Mutating an antibody Fv against a pyridoxamine 5'-phosphate oxidase family protein

Target, a pyridoxamine 5'-phosphate oxidase family protein from Georgenia yuyongxinii: MSIKVEVAELGAAMAEHDFAYLLSPGQERPHVVALVPRLVGGELVLDSPGRSALALAGDHPAVTLVFPPRQASGFTLIVDGVVRAVDAESDSSGVPTLTVVPAHAILHRPAVRTS

Starting Fv, with heavy chain (HC) and light chain (LC) each numbered sequentially: VH: QVQLPESGPRLVKPSETLSLTCSVSGESISISKYAWTWIRQHPGKGLEWIGNIFNSGRTNYSPSLKTRLTISIDTSKNQFYLRLNSATAADTAVYYCARGANIERKSGYGINGLEVWGQGTTVTVSS VL: DIVMTQSPLSLPVTPGEPASISCRSSQSLTKKGGIPFLDWYLQKPGQSPQLLIYLNKYRFSGVPDRFSGSGSGTYFTLKISRVEAEDVGVYYCMQHLQTPLTFGQGTKVEIK

The predicted pose of the binder on its target:
């Protein structure tokens, strides 16, 4: 079961979730890291996404954020986006960041088994 | 709501310096991690990328213009600039500033989408 | 430099018809396993260019879903499923895999 989430409503959907997995395309397997995205001005800011996610972002900017439900019966929020920027740690937070522009979002729940 | 008005002289004499200003409104270029870009369009022709600057001051220049070209930024005025030395009639064009999203790339710099464009300013290089 | 070649250069259309514009690059715009570094822009008469499609297939904010991009490697297509009068202008593809960033020659779309 999938329900489209308009990008303008993303903040409300994210408020029902605690964290996300960032999925970055890899050569053989996707790279996955857990983090807490911040929504700033309609964009997703990802603090300390890890060396691999940073290295992949330049050549593979299309990423997915998967917000698992708080409860097993809840919806997973899945956000597809494009990395727009990498922020160097030289003079602000002291940690690197990725900025992701959301392009598409859904709420997803597994089909109920009847057997 | 981000706007990028271009300004500067419309007429430049040959051998003089073509100088343009892009004034950024609706966001701060001291914080934003965009590629601040110059594009031109010759009369009746297509689009030509000139170069860009990041808020750090790092630049990328078109190889055909590099020896005459300076792009600079003043974050306190929220502006970035184009200087093209030794102007010729071949530099007559409409000049646009644009905001490009930037992605760090292994081999250097890239621009990911020219999302916001200025209105364009016509510069004529003529005696 | 990567050369971008568009076809056709002129495309007369009737409102309600589909339209298709192709763009060919002199070398692949796709990194291994990745998305093509290709954008599409529209310059309406008397206006600045505007972004339509970035990274080959993502519609920019506010762009109607009648616009779609496809292709890979060195060959890319912009499709308009049902042309409207407001869609007239010059369409450009642009690669940003490497500097210098380069545009196609443009495809002028106009009403028959």
């Amino acid at each position: 079961m999938s329900i489209k989430v308009e990008v303008a409503e993303l903040g409300a959907a994210m408020a029902e979730h605690d964290f996300a997995y960032l999925l970055s395309p890899g050569q053989e397997r996707p790279h996955v890291v857990a983090l807490v995205p911040r929504l700033v001005g309609g964009e997703l800011v990802l603090d300390s996404p890890g060396r691999s996610a940073l290295a992949l972002a330049g050549d593979h900017p299309a990423v997915t954020l998967v917000f698992p439900p708080r409860q097993a019966s809840g919806f997973t929020l899945i956000v597809d986006g494009v990395v727009r920027a990498v922020d160097a740690e030289s003079d602000s937070s002291g940690v690197p960041t990725l900025t992701v522009v959301p392009a598409h979002a859904i709420l997803h729940r597994p089909a109920v088994r009847t057997s | 709501q981000v706007q990028l008005p271009e300004s500067g002289p419309r007429l430049v004499k040959p051998s003089e310096t073509l100088s343009l200003t892009c004034s950024v409104s609706g966001e701060s270029i001291s914080i934003s991690k965009y590629a601040w870009t110059w594009i031109r369009q010759h009369p009746g022709k297509g689009l030509e990328w000139i170069g860009n600057i990041f808020n750090s001051g790092r630049t990328n220049y078109s190889p055909s213009l590099k020896t005459r070209l300076t792009i600079s930024i003043d974050t306190s005025k929220n502006q970035f600039y184009l200087r093209l030395n030794s102007a010729t009639a071949a530099d007559t064009a409409v000049y646009y500033c644009a905001r490009g999203a930037n992605i760090e790339r292994k081999s250097g710099y890239g621009i990911n989408g020219l999302e916001v464009w200025g209105q364009g300013t016509t510069v004529t290089v003529s005696s | 430099d990567i050369v971008m070649t568009q076809s056709p250069l002129s495309l007369p259309v009737t409102p309600g018809e589909p339209a298709s514009i192709s763009c060919r690059s002199s070398q692949s715009l796709t990194k291994k396993g990745g998305i093509p570094f290709l954008d599409w822009y529209l310059q309406k008469p008397g206006q600045s260019p505007q972004l339509l499609i970035y990274l080959n297939k993502y519609r920019f904010s506010g762009v109607p879903d009648r616009f779609s991009g496809s292709g890979s490697g060195t060959y890319f297509t912009l499709k308009i499923s049902r042309v409207e009068a407001e869609d007239v202008g010059v369409y450009y593809c642009m690669q940003h895999l490497q500097t210098p960033l380069t545009f196609g020659q443009g495809t002028k779309v106009e009403i028959k």

All structures and binding effects described here were predicted by computation, and none was measured.

Round 1. The mutations were HC N to G at position 102 and LC Y to A at position 58. HC N102 had shared a backbone hydrogen bond with target R84, and LC Y58 had rested against target V82 and A103. The variant was a far poorer predicted binder than its parent, the starting design, and had no reliable pose. Glycine may have loosened the loop, or alanine may have given up useful hydrophobic contact.

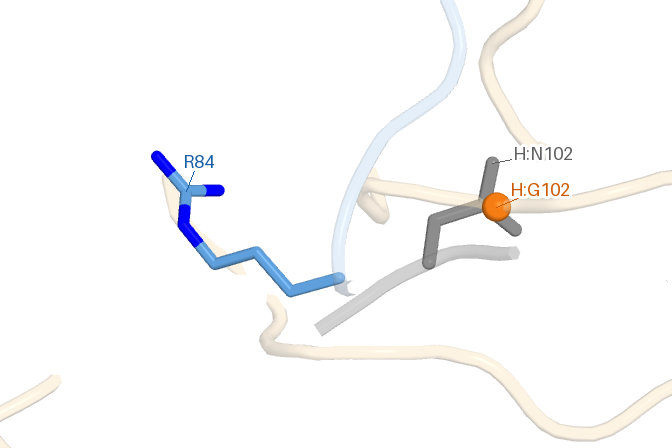
HC N to G at position 102 near target R84, with the old side chain in gray, the new in orange and target residues in blue. Only one of the repeated predictions is pictured each time, with dashes for its possible hydrogen bonds; only those that persist from model to model count as bonds in the text.

Round 2. This round combined HC Y to Q at position 34, HC N to W at 112 and LC G to L at 34. HC Y34 had lain against target R84 and hydrogen-bonded to it, HC N112 had grazed target V82 and V83, and LC G34 had skimmed target H60. The modelled interface deteriorated. No dependable structure emerged, leaving crowding by the larger residues and loss of the tyrosine as possible causes.

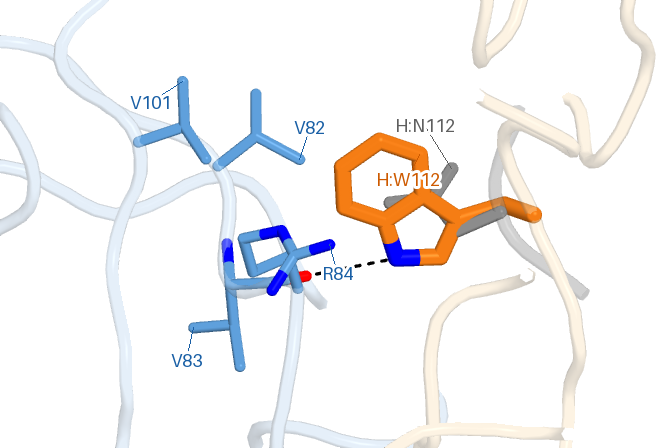
HC N to W at position 112, with target V82, V83, R84 and V101.

Round 3. HC A went to I at position 101, HC I to L at 103 and LC G to V at 33. HC A101 had touched target R84, HC I103 had nestled against target G58, V83 and R84, and LC G33 had brushed target H60. Together the mutations were predicted to weaken binding. The pose was uncertain, though altered side-chain branching might have spoiled a close fit.

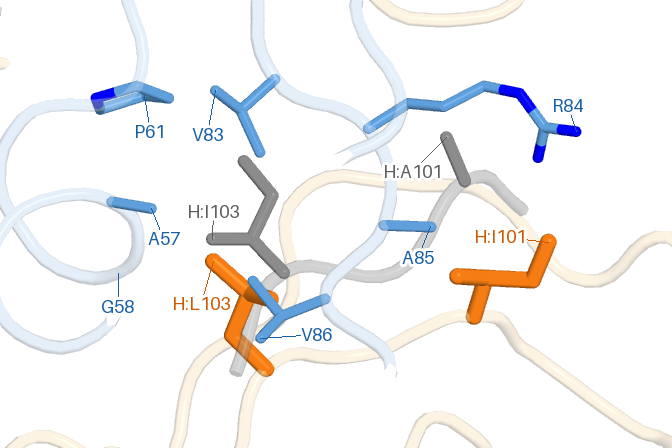
HC A to I at position 101 and I to L at 103, with target G58, V83, R84 and A85.

Round 4. HC I to L at position 103 was paired with HC R to I at 105. Both old residues had contacted target G58, and the isoleucine also V83 and R84. The modelled interaction got weaker, without a trustworthy pose. Leucine at 103 had now featured in two setbacks, but neither tested it alone.

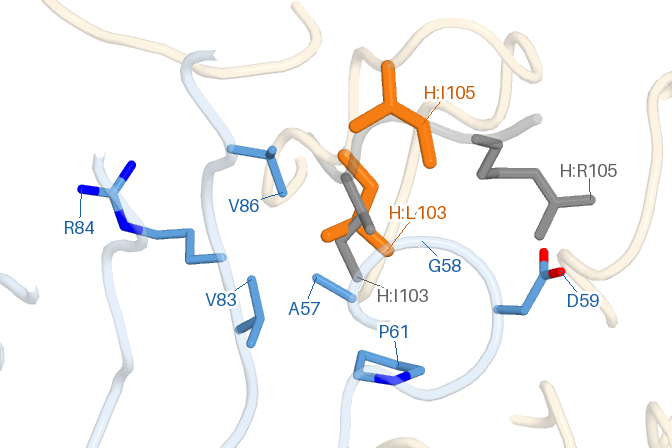
HC I to L at position 103 and R to I at 105, with target G58, D59, V83 and R84.

Round 5. The mutations were HC E to Y at position 104 and LC K to S at 57. HC E104 had touched target V86 and formed a backbone hydrogen bond with target G58, while LC K57 had no persistent contact. This variant was a better predicted binder and became the parent. HC Y104 kept both interactions and reached target A55; LC S57 made no lasting contact. Elsewhere, HC S32 gained a hydrogen bond to target D87 and HC E115 a salt bridge to target R84, although HC Y34 and A101 stopped packing against R84. An aromatic ring plausibly suited the nonpolar patch better than a carboxylate, but the two mutations were not separated.

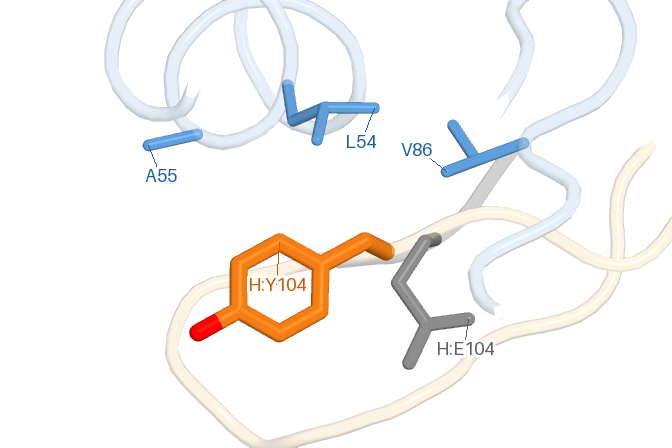
HC E to Y at position 104, with target L54, A55 and V86.

Round 6. Three HC mutations came together: S to G at position 30, N to D at 102 and Y to F at 104. In the parent, HC S30 had no stable contact, HC N102 now bonded backbone to backbone with target V86, and HC Y104 touched target A55 and V86 while bonding to the G58 backbone. The modelled interface deteriorated sharply, and the Fv could not be placed reliably. Aspartate may have been unwelcome near acidic target D87, though either other mutation could have contributed.

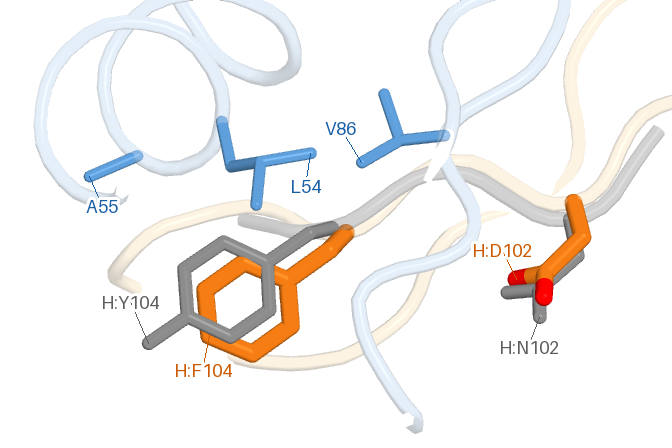
HC N to D at position 102 and Y to F at 104, with target L54, A55 and V86.

Round 7. HC S became N at position 32, and HC Y became L at 104. The serine had hydrogen-bonded to target D87 and the E89 backbone; the tyrosine had spanned target A55 and V86 and bonded to G58. The pair was predicted to weaken binding. HC N32 lost the serine's bonds, and HC L104 held on to target G58 and V86 but not A55. LC F37 also left target P61. Any of these losses might account for the decline.

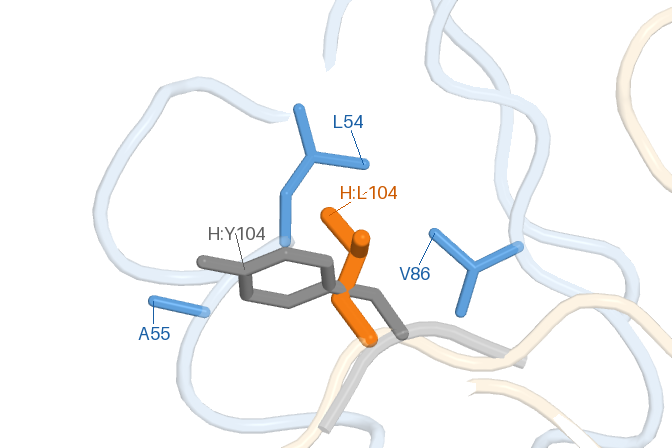
HC Y to L at position 104, with target L54, A55 and V86.

Round 8. The mutations were HC N to S at position 102 and HC K to P at 106. The asparagine had made a backbone hydrogen bond with target V86, and the lysine had only grazed target D59. The modelled interaction got stronger, and this design became the parent. HC S102 preserved the backbone bond, and HC P106 met target A55 as HC Y104 left it. HC K33 gained salt bridges to target D87 and D91, while HC S32 lost its bond to D87. Proline may have steadied the loop, with serine fitting easily beside the target strand.

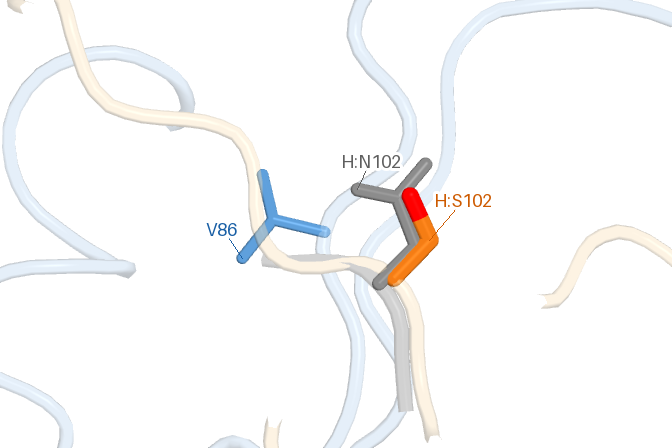
HC N to S at position 102, with target V86.

Round 9. HC P went to E at position 106 and HC N to R at 112. The proline had sat against target A55, and the asparagine had hydrogen-bonded to the target R84 backbone. The result was a much poorer predicted binder with no credible pose. Charge repulsion was one possibility, since glutamate was introduced near target D59 and arginine near target R84.

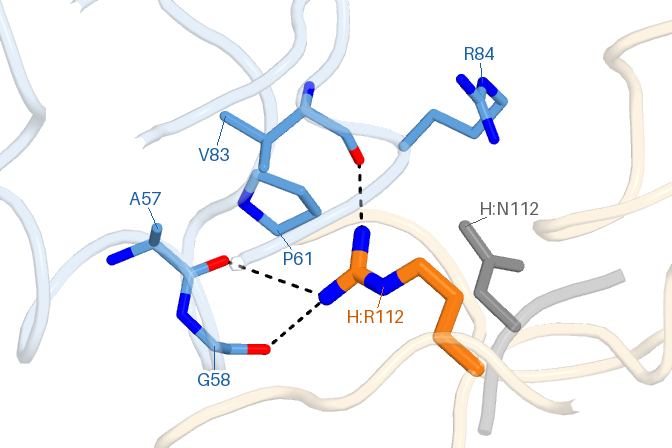
HC N to R at position 112, with target G58, P61, V83 and R84.

Round 10. The HC received S to A at position 30, S to K at 56 and P to F at 106. HC S30 had no regular partner, HC S56 had brushed target E89, and HC P106 had contacted target A55. The modelled interaction got much weaker. HC A30 stayed unengaged, HC K56 touched target D91, and HC F106 lay against target D59 instead of A55. HC K33 lost its salt bridges to target D87 and D91, and HC R99 came close to the like-charged target R84. These less favorable electrostatics probably contributed.

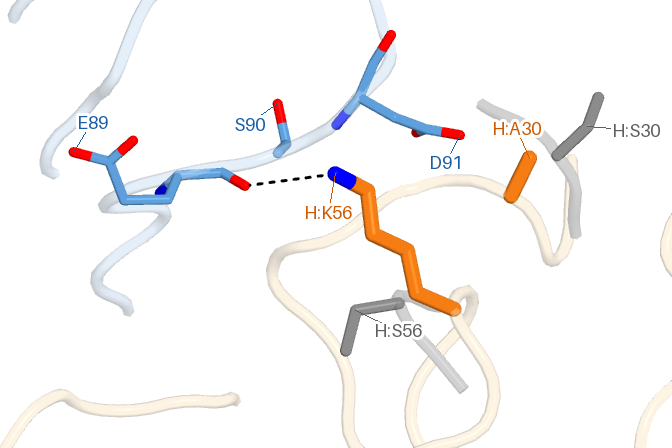
HC S to A at position 30 and S to K at 56, with target E89, S90 and D91.

Round 11. This round joined HC S to D at position 56 with LC F to H at 37 and LC L to V at 55. HC S56 had skimmed target E89, LC F37 had covered target D59 and P61, and LC L55 had touched target P61 and V82. The combination was predicted to weaken binding greatly. The pose was unresolved, but aspartate could have repelled target E89, and the LC mutations could have thinned the hydrophobic cover over target P61.

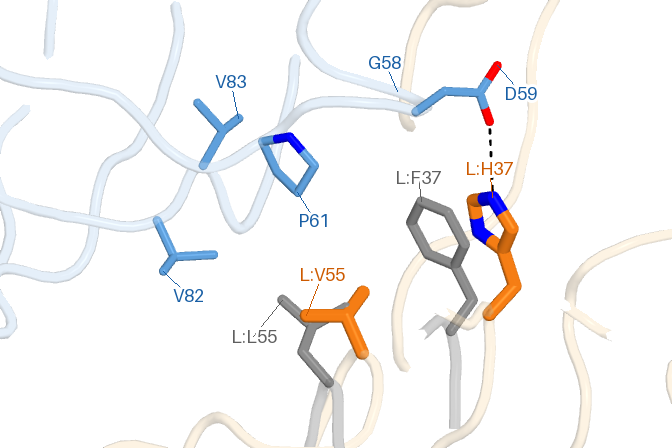
LC F to H at position 37 and L to V at 55, with target D59, P61 and V82.

Round 12. HC I became F at position 103, and HC R became L at 105. The isoleucine had fitted against target G58 and A85. The arginine had lain along target G58 and D59, hydrogen-bonding to the G58 backbone and forming a salt bridge with D59. The modelled interface deteriorated markedly, and the pose shifted. HC F103 touched target G58, V83, R84 and V86, while HC L105 moved to V86 and HC Y104 lost target L54 and V86. The new hydrophobic contacts apparently could not make up for the lost polar anchor and displaced loop.

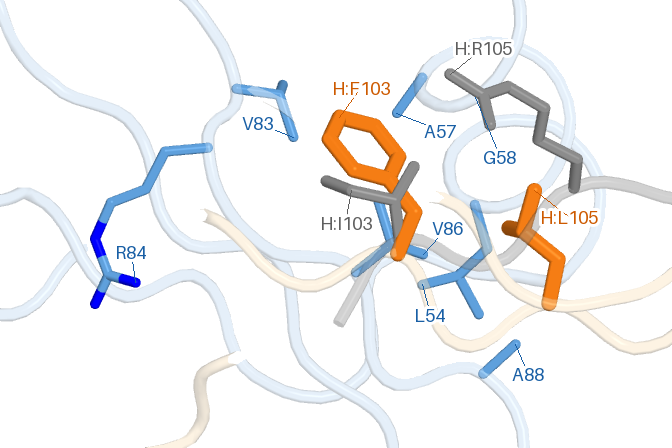
HC I to F at position 103 and R to L at 105, with target G58, V83, R84 and V86.

Round 13. The mutations were HC A to R at position 101 and HC E to Y at 115. The alanine had contacted target R84 and A85, and the glutamate had formed a salt bridge with R84. This was a far poorer predicted binder, and its placement was uncertain. Adding a positive charge beside target R84 while removing its acidic partner was a likely cause.

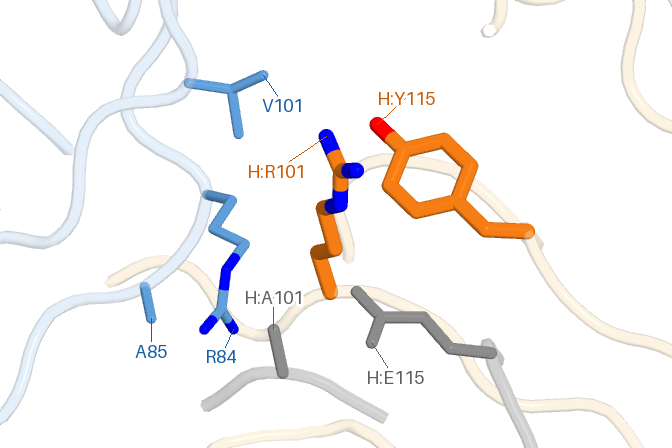
HC A to R at position 101 and E to Y at 115, with target R84, A85 and V101.

Round 14. LC T went to G at position 30 and LC F to Y at 37. The threonine had no consistent contact, whereas the phenylalanine had rested on target D59 and P61. The modelled interaction got far weaker, with no reliable structure to explain why. The added hydroxyl may have fitted badly, or glycine may have made the loop too flexible.

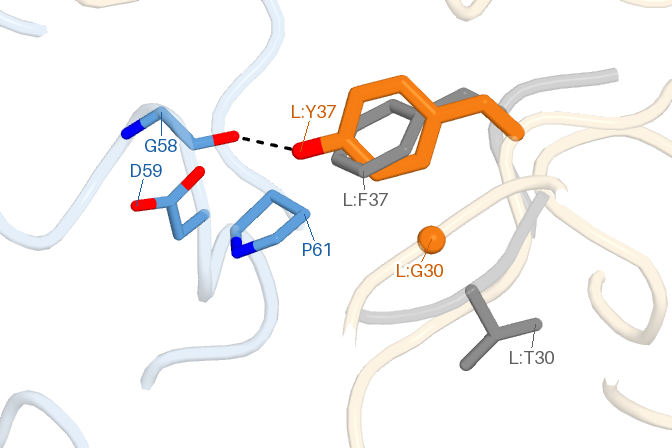
LC T to G at position 30 and F to Y at 37, with target G58, D59 and P61.

Round 15. This round combined HC A to L at position 101, HC N to S at 112 and LC K to R at 32. HC A101 had touched target R84 and A85, HC N112 had bonded to the R84 backbone, and LC K32 had grazed target H60. The set was predicted to strengthen binding and became the parent. HC L101 kept the alanine's partners, while HC S112 only brushed target R84 and LC R32 still skimmed H60. HC S32 regained its bond to target D87, and HC K33 traded its salt bridges with target D87 and D91 for one with E43. Leucine may have filled the space better than alanine, with a shape or context that isoleucine lacked in round 3, but no mutation was isolated.

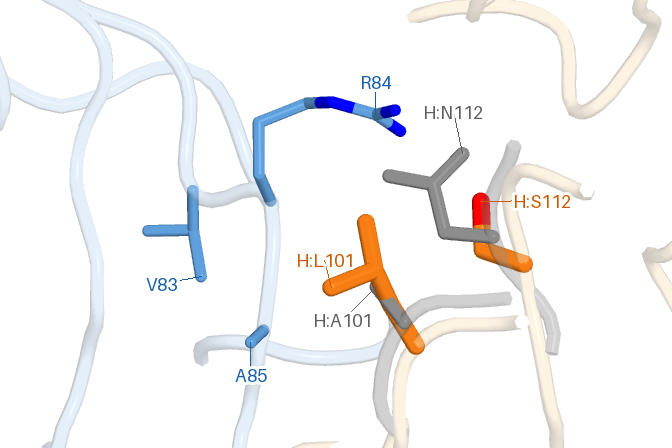
HC A to L at position 101 and N to S at 112, with target V83, R84 and A85.

Round 16. HC N became D at position 55, and HC R became K at 105. The asparagine had lightly touched target S92; the arginine had contacted target G58, bonded to its backbone and paired with D59. The modelled interface deteriorated severely, leaving no dependable pose. Lysine kept the charge but perhaps not arginine's hydrogen-bonding geometry, and aspartate added negative charge near an acidic target loop.

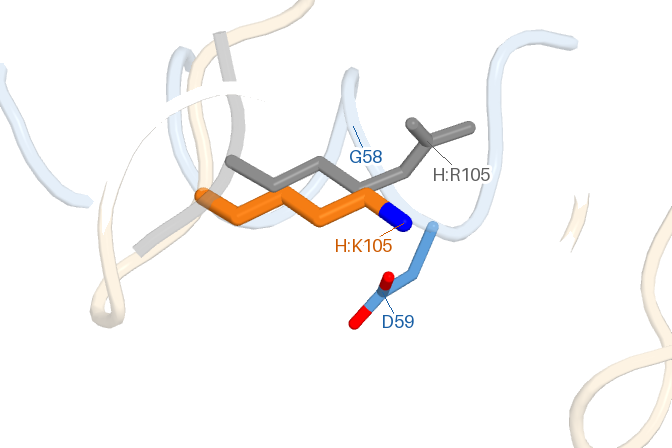
HC R to K at position 105, with target G58 and D59.

The best design carried the mutations of rounds 5, 8 and 15. It was a far better predicted binder than the starting Fv, with a confidently modelled interface.

Final sequences: VH: QVQLPESGPRLVKPSETLSLTCSVSGESISISKYAWTWIRQHPGKGLEWIGNIFNSGRTNYSPSLKTRLTISIDTSKNQFYLRLNSATAADTAVYYCARGLSIYRPSGYGISGLEVWGQGTTVTVSS VL: DIVMTQSPLSLPVTPGEPASISCRSSQSLTKRGGIPFLDWYLQKPGQSPQLLIYLNSYRFSGVPDRFSGSGSGTYFTLKISRVEAEDVGVYYCMQHLQTPLTFGQGTKVEIK

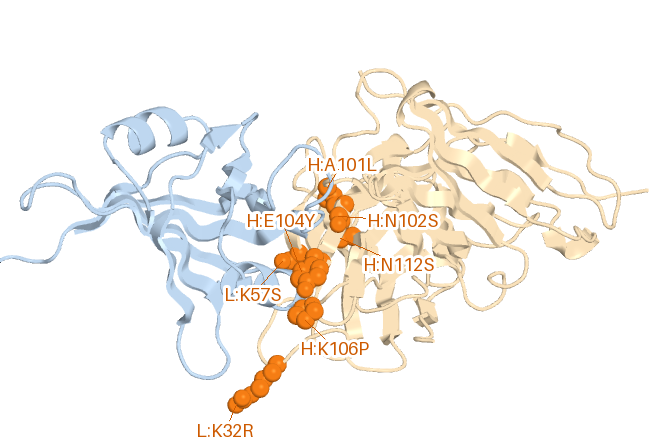
The final complex, with the target in pale blue, the Fv in pale orange and side chains that differ from the start as orange spheres.

The predictions favored a third HC hypervariable loop lying against target residues 84 to 88 and the helix bearing A55, G58 and D59. That meant leucine at HC 101 and isoleucine at 103 against target A85, serine at 102 and tyrosine at 104 making backbone bonds to target V86, proline at 106 against target A55, and a small residue at 112.

Around this core, the models favored complementary charges: HC R105 with target D59, HC E115 with target R84, HC K33 with target E43 and HC R58 with target E89. Serines at HC 32 and 56 supplied hydrogen bonds to target D87 and E89. On the LC, nonpolar or aromatic side chains at 35, 37, 55 and 58 covered the target surface around P61 and V82.

The predictions argued against positive charge beside target R84, added acids near the target's acidic residues, and replacing HC I103, HC R105 or LC F37, even conservatively. Every round changed several residues, so these preferences remain inferences from combinations.